User: The target is a putative 4-hydroxy-4-methyl-2-oxoglutarate aldolase from Pseudomonadota.

Target sequence: MDKRMMNKTLTNIRRRLLALDTAAVSDALDSIYIAGGIPGIKPQVAGRKIAGPAFTVQYEAYEPEKNTFMNAGTYIDEVPEGAIIVVDNQGREDCTSWGNILTTKALQKKIAGTVIHGSARDIADIRNMNYPLFAANIFMVSGKNRARVRAVQCGLEISGVKIEPGDWIMGDDNGVVAIPRDRLMEVVLLAENVEKTEHQILGSINEGTRLEDARRTLGYAAPWGLKG

Starting nanobody, numbered sequentially: EVQLVESGGGLVQPGGSLRLSCAASGYTSSILAMGWYRQAPGKGREFVAAIIPLGELDYADSVKGRFTISRDNSKNTVYLQMNSLRAEDTAVYYCAAERFTRGLIAYWGQGTQVTVSS

Backbone model:
């Protein structure tokens, strides 16, 4: 089937988000009472900005008696181009769920980035490959025989933030924010307005206007939901 | 759930014009993009034209300059104005709309026949 319309739609959304930052998106989410910022997850490659739909991966502790499959990242073969892999390994610091092999495959598949609630390894190589990785920790210990994939494309809860498959993930040097998929365009439009207002405030300040007066005039201090 | 209803198809001579309409109903506020595909006898379904978010327009090369896509947001309706029709434009024309759920999902109308024949 010809996918031209779908590809153009995704490219448009990604382009608009990449023109914003996580701060503007976070403010937009606040204005509709959604907590989207994910505490504790930090950029591991400076200067990279990402946006894309979440492909979720839930890890669990390895249980030898379950006679179940390995801790390999074979799920990555099913991840579509432009997606962001979101891994929940419960914030574990004692083993890793991402490294060089998965990074190499992700680059080949043009995956937009990876977010780890847990630890990753091979950080020097990942930085040299310039792959946009966001993680809670960096460590060296393999996940083999310590953690395994329990499910993919399932609901996650990371640091109190709920993430469903297909929710959009945005990341920059501030960190990571999640956007509910059913509110996506609303959030984009609100975030674009946030940036417009901030640009106007900065313009007024650069012309000598007092900060309090610029904010009052442009409605920055208005309660959430009163102005877009 | 989005439902799409096409209208405006018919028989027309080469060089003539037709205007197709597609009315969307149901959960229309979440529609990201709308457009048209067509399927000629013995061929696969091919892209014709679309309105992408922020009003960006996209046209297949084979129809550019002859077809115009537009939207009336007050009626949740998209139009395809087809001018300078050729025999090669003969096809069933399908309206498509896209929503984002777990991934990008397309909804399709039932199709409307356009026949360009002398």
């Amino acid at each position: 089937m010809d996918k031209r319309m779908m590809n153009k739609t995704l490219t448009n959304i990604r382009r608009r988000l990449l023109a914003l930052d996580t701060a503007a998106v976070s403010d937009a989410l606040d204005s509709i009472y959604i907590a989207g910022g994910i505490p504790g997850i930090k950029p591991q490659v400076a200067g990279r900005k990402i946006a894309g739909p979440a492909f979720t991966v839930q890890y669990e502790a390895y249980e030898p008696e379950k006679n179940t499959f390995m801790n390999a990242g074979t799920y990555i073969d099913e991840v579509p181009e432009g997606a962001i892999i979101v891994v929940d390994n419960q914030g574990r610091e004692d083993c890793t769920s991402w490294g060089n092999i998965l990074t190499t495959k992700a680059l080949q598949k043009k995956i937009a980035g990876t977010v780890i609630h847990g630890s990753a390894r091979d950080i020097a190589d990942i930085r040299n490959m310039n792959y946009p990785l966001f993680a809670a920790n960096i460590f060296m210990v393999s996940g083999k025989n310590r953690a395994r994939v329990r499910a993919v494309q399932c609901g996650l809860e990371i640091s109190g933030v709920k993430i469903e498959p297909g929710d959009w993930i945005m990341g920059d040097d501030n960190g990571v924010v999640a956007i509910p998929r059913d509110r996506l365009m609303e959030v984009v439009l609100l975030a674009e307005n946030v940036e417009k207002t901030e640009h106007q405030i900065l313009g007024s300040i650069n012309e000598g206007t007092r900060l309090e007066d610029a904010r009052r005039t442009l409605g920055y201090a208005a309660p959430w939901g009163l102005k877009g | 759930e989005v439902q799409l209803v096409e209208s405006g198809g018919g028989l027309v001579q080469p060089g003539g014009s037709l205007r197709l309409s597609c009315a969307a109903s149901g959960y229309t506020s979440s529609i990201l993009a709308m457009g048209w595909y067509r399927q000629a006898p013995g061929k696969g379904r091919e892209f014709v034209a679309a309105i992408i978010p922020l009003g960006e327009l996209d046209y297949a090369d084979s129809v550019k300059g002859r077809f115009t896509i537009s939207r009336d947001n007050s009626k949740n309706t998209v139009y395809l104005q087809m001018n300078s029709l050729r025999a090669e434009d003969t096809a069933v024309y399908y309206c498509a709309a896209e929503r984002f759920t777990r991934g990008l999902i397309a909804y399709w109308g039932q199709g409307t026949q356009v026949t360009v024949s002398s």

All structures and binding effects discussed here are computed, and however plausible, none is measured.

What do L54I and D58E in the nanobody's CDR2 do?

Reply: They bring a large predicted loss, with no reliable pose. In the starting design, our reference, L54 touches target R16, while D58 forms a salt bridge with target R4 and contacts K8. Altered branching or a longer acid could spoil that fit.

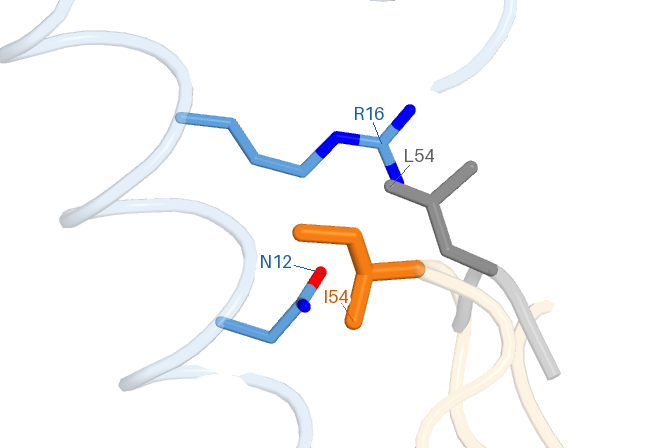
L54I near target N12 and R16, with the old side chain gray, the new one orange and target residues blue. Here and below, any dashes link polar atoms that lie close in one sampled model; a bond that most other predictions lack is treated as absent in the text.

User: What about F100P in CDR3?

Reply: It is predicted to diminish binding sharply, leaving the pose uncertain. F100 rests against target L10, P53, G166 and W168. Proline removes the aromatic ring and restricts the backbone, which this design apparently cannot absorb.

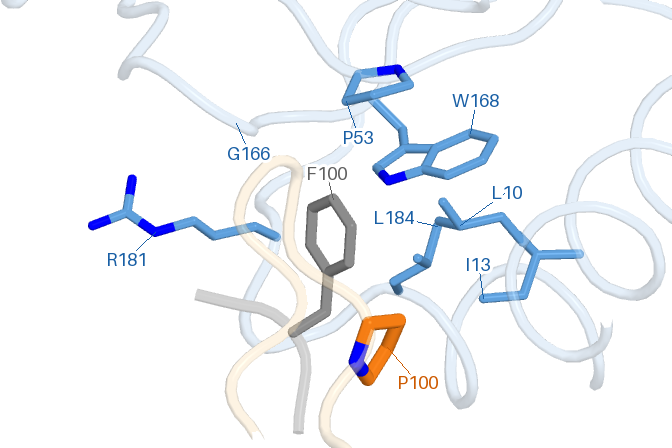
F100P overlaid on the reference pose, near target L10, P53, G166 and W168.

User: And L32I and G35M in CDR1, with T101S and R102F in CDR3?

Reply: The set is computed to be highly unfavorable, without a dependable pose. In the reference, L32 contacts target T9 and M185, R102 meets P165, and G35 and T101 only graze the target. Methionine at 35 might crowd target M5, but no substitution is isolated.

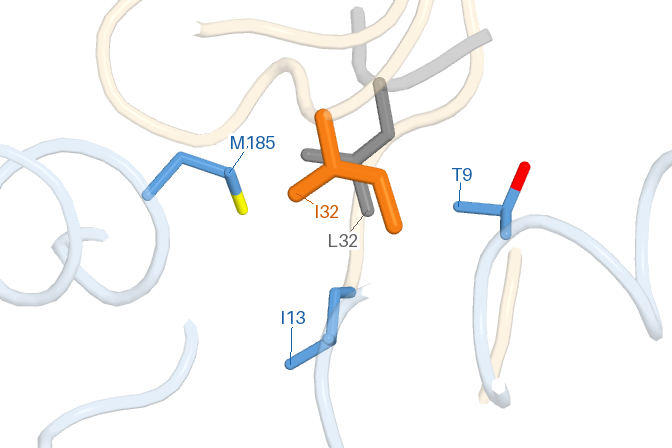
L32I beside target T9, I13 and M185.

User: How do E98L, T101P, R102G and I105V in CDR3 fare?

Reply: Predicted binding is essentially unchanged, so the reference stays. L98 keeps the glutamate's contacts with target M5 and M6 but loses its hydrogen bonds to M6 and T9. P101 gains a backbone hydrogen bond to target R181, G102 only brushes P165, and V105 has no steady partner. Gains and losses may cancel.

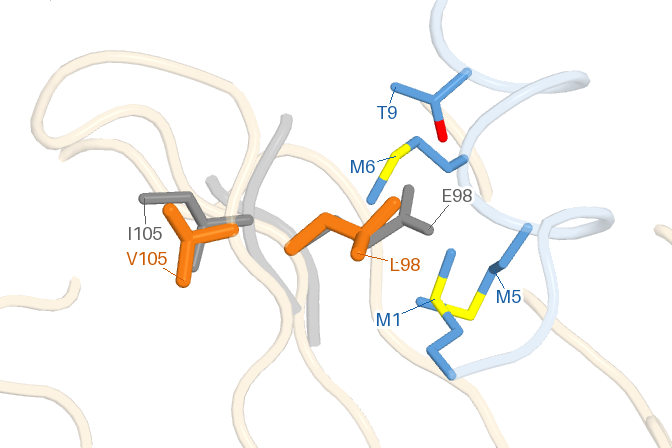
E98L and I105V with target M1, M5, M6 and T9.

User: What happens with I52V in CDR2 and A97G in CDR3?

Reply: The modelled interaction gets much weaker, and no trustworthy pose emerges. I52 lies against target K8 and N12, while A97 hardly reaches M5. Valine may shorten a useful contact, or glycine may loosen the loop's base.

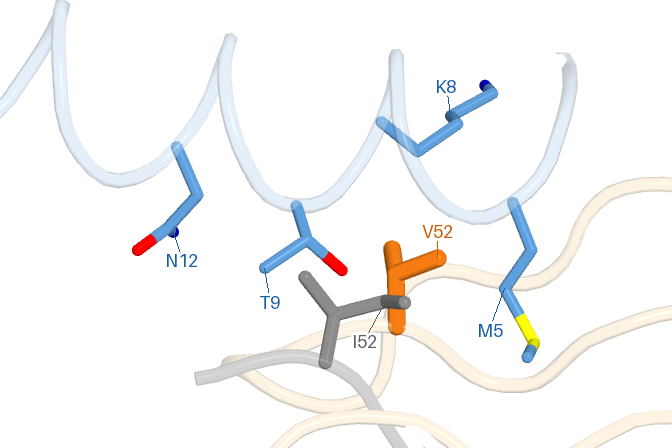
I52V among target M5, K8, T9 and N12.

User: And L104F in CDR3?

Reply: It is predicted to weaken binding. Phenylalanine meets the same target residues as leucine, M6, T9 and L10, but framework Y37 and F47 lose hydrogen bonds to target M5 and D2, respectively. The larger ring perhaps displaces the target's N-terminal segment.

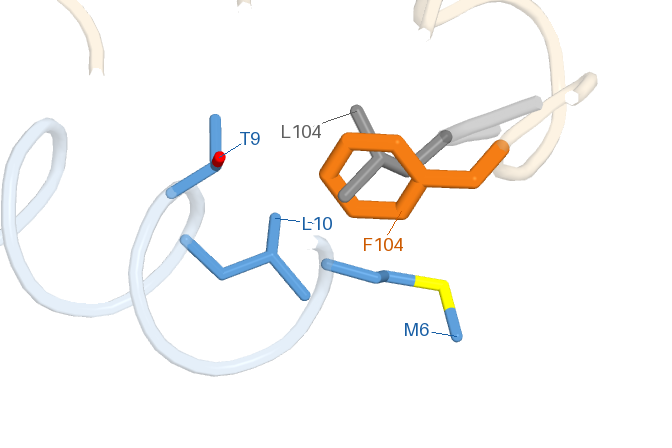
L104F against target M6, T9 and L10.

User: What does F100Y do?

Reply: It gives a predicted gain and becomes the reference. The ring stays against target W168 and shifts from L10 and P53 toward R181 and L184. New hydrogen bonds to W168 and the G166 backbone suggest that the hydroxyl finds polar partners, outweighing binder I52's lost contact with target N12.

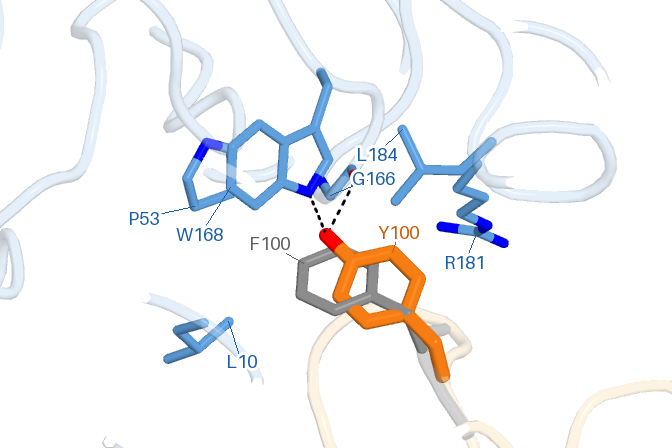
F100Y with target L10, G166, W168, R181 and L184.

User: How about G35L with L104F?

Reply: A large loss is predicted, and the pose is unresolved. L104F already disfavors the modelled fit at target M6, T9 and L10. Leucine may add crowding where G35 sits close to target M5.

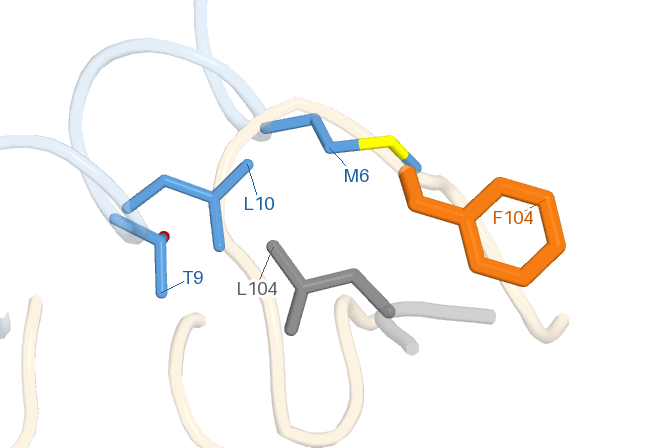
L104F overlaid on the reference pose, beside target M6, T9 and L10.

User: What about L32F, I52V, E56D and E98Y?

Reply: Together they are predicted to weaken binding greatly, with no credible pose. Aromatic rings replace L32 and E98, both touching target T9, and shorter side chains replace I52 at target K8 and E56 in its salt bridge with R15. Either crowding or lost reach could be responsible.

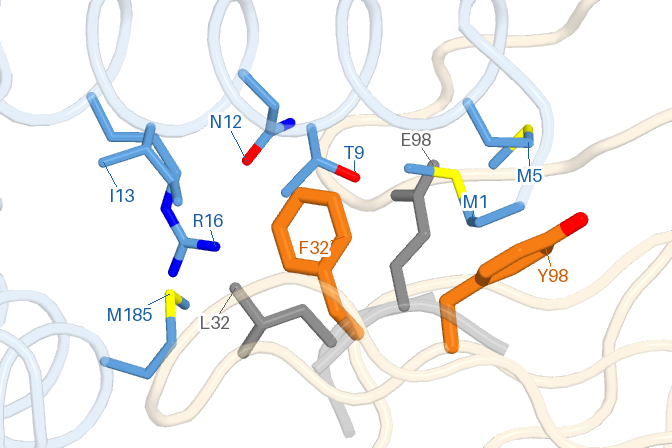
L32F and E98Y near target M5, T9, I13 and M185.

User: And P53A, Y59N, Y100F and R102E?

Reply: The modelled interaction holds about level, and the reference is retained. Binder A53 moves its backbone hydrogen bond from target N12 to R16, while N59 preserves the one to R4. F100 gives up tyrosine's hydrogen bonds, but E102 removes a positive charge near target R181, possibly compensating.

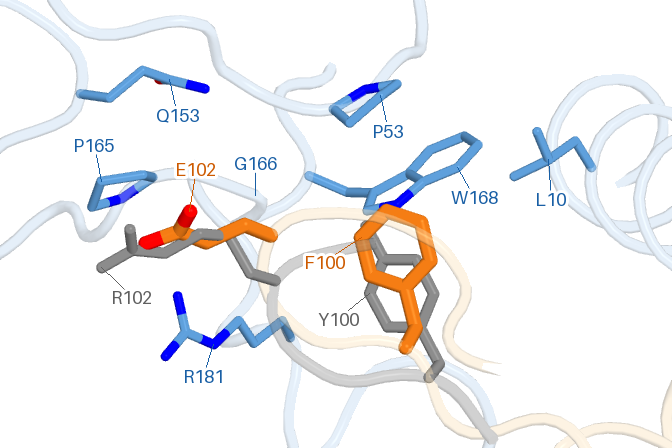
Y100F and R102E near target P165, G166, W168 and R181.

User: What follows from G35R, D58N, Y59H and A96E?

Reply: The combination is computed to be strongly unfavorable, and its placement is uncertain. D58N removes the charge that pairs with target R4, next to Y59's backbone hydrogen bond. G35R and A96E put long, charged side chains near hydrophobic target M5. Either is a plausible cost.

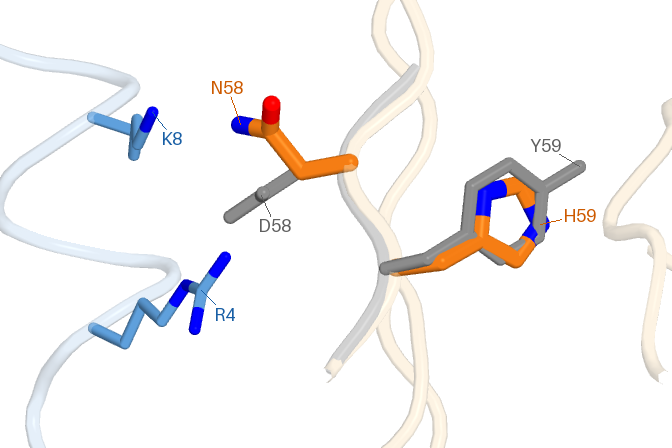
D58N and Y59H overlaid on the reference pose, by target R4 and K8.

User: And A97K alone?

Reply: It is predicted to diminish binding severely, with no reliable pose. A97 only skims target M5, so its contacts explain little. Lysine might disturb the base of CDR3.

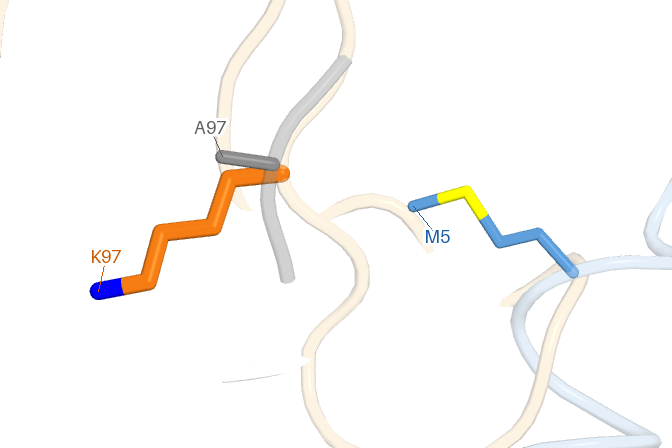
A97K overlaid on the reference pose, near target M5.

User: How do L32H, L54W, D58Y and A97F compare?

Reply: The modelled interaction becomes far weaker and lacks a convincing pose. Rings replace side chains at target T9, R16, R4 and M5, respectively, and the D58 salt bridge cannot survive. The blame cannot be assigned individually.

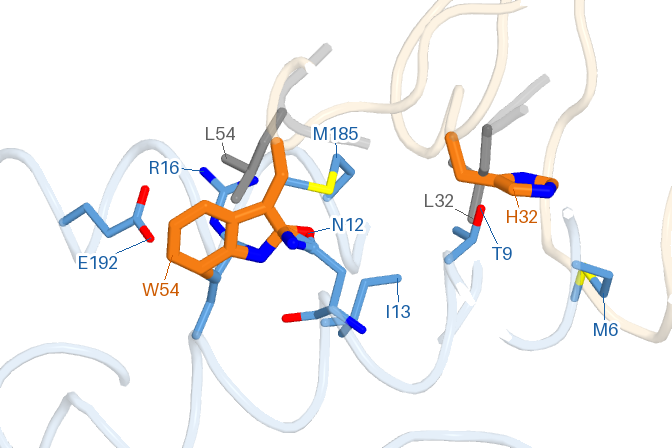
L54W and L32H with target T9, N12, I13, R16 and M185.

User: What about E98K and R102Y?

Reply: They produce a large predicted loss, leaving the binding mode unclear. Lysine reverses the charge of E98, which hydrogen-bonds to target T9 and the M6 backbone, and may suit those partners poorly. Tyrosine also changes the contact with target P165, so the cause stays open.

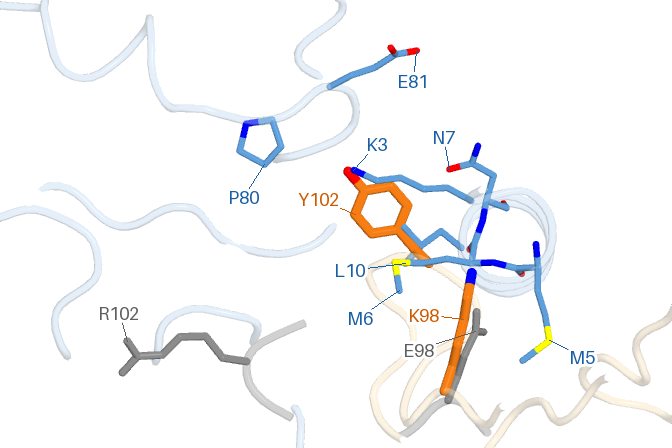
R102Y and E98K overlaid on the reference pose, near target M5, M6, N7 and L10.

User: And A33S in CDR1 with L54F?

Reply: This pair is predicted to boost binding greatly and becomes the reference. A33 only grazes target M5 and T9, whereas serine contacts M5 and hydrogen-bonds to T9. L54 touches only target R16, whereas phenylalanine also reaches N12, I13, M185, V188 and L189. The ring seems to fill a largely hydrophobic patch between helices, though either substitution may contribute.

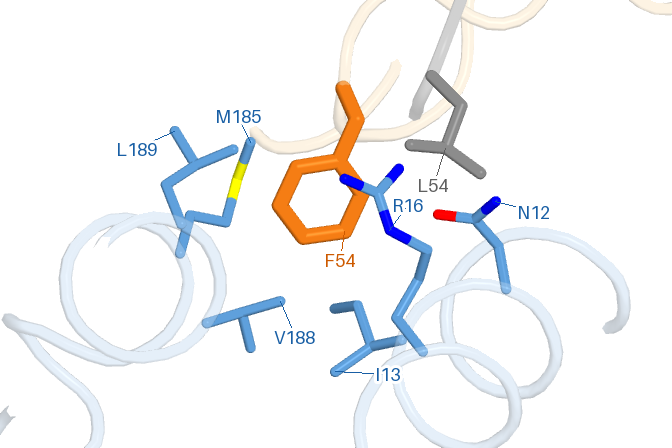
L54F among target N12, I13, R16, M185, V188 and L189.

User: What do I52L, E98L, Y100P and T101E do?

Reply: They are predicted to strengthen binding, making this variant the reference. L52 keeps target K8 but loses N12. L98 trades hydrogen bonds for nonpolar contact with target M5, M6 and T9. P100 retains only target R181, and E101, replacing a marginal contact, sits near the like-charged D182. Elsewhere, binder S30 gains contact with target D182, and L32 with I13.

These contacts do not readily explain the improvement. Proline at 100 is costly in the starting design, so its effect probably depends on the surrounding substitutions.

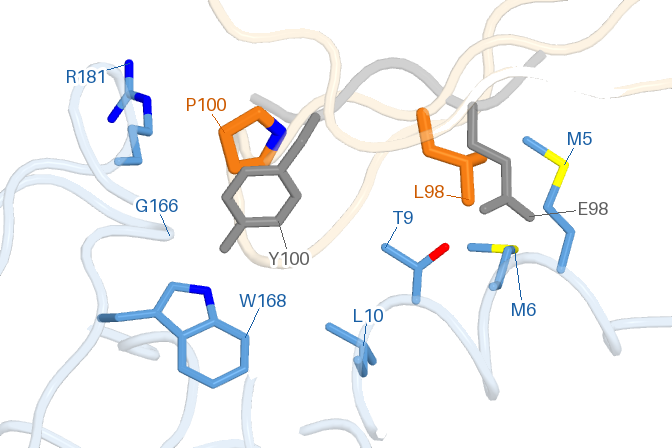
Y100P and E98L with target M5, M6, T9, G166, W168 and R181.

User: Which design is best overall?

Reply: That last variant, which carries A33S, I52L, L54F, E98L, F100P and T101E relative to the start. It has a confidently modelled interface and a large predicted gain over the starting design.

Final sequence: EVQLVESGGGLVQPGGSLRLSCAASGYTSSILSMGWYRQAPGKGREFVAAILPFGELDYADSVKGRFTISRDNSKNTVYLQMNSLRAEDTAVYYCAALRPERGLIAYWGQGTQVTVSS

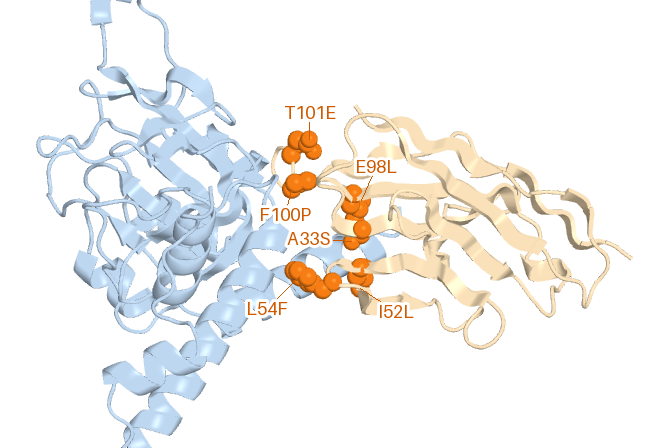
The final complex, with the target pale blue, the binder pale orange and side chains differing from the start as orange spheres.

User: What does this target want from a binder?

Reply: The predictions favor a close fit around its N-terminal helix. Binder Y37, F47, A50, L98 and L104 surround target M5 and M6, with L32 against T9. The largest predicted gain pairs a small hydroxyl at 33, bonding to target T9, with phenylalanine at 54, covering R16, M185, V188 and L189.

They also favor keeping acidic E56 and D58 opposite target R15, R4 and K8, while binder Y27, S30 and R99 supply polar partners for target D182. Position 100 depends on context: tyrosine improves on phenylalanine in the starting design, yet the best design carries proline.

The predictions argue against phenylalanine at 104 and lysine at 97. Enlarging G35, replacing D58 or shortening I52 to valine also looks risky, though those substitutions appear only alongside others.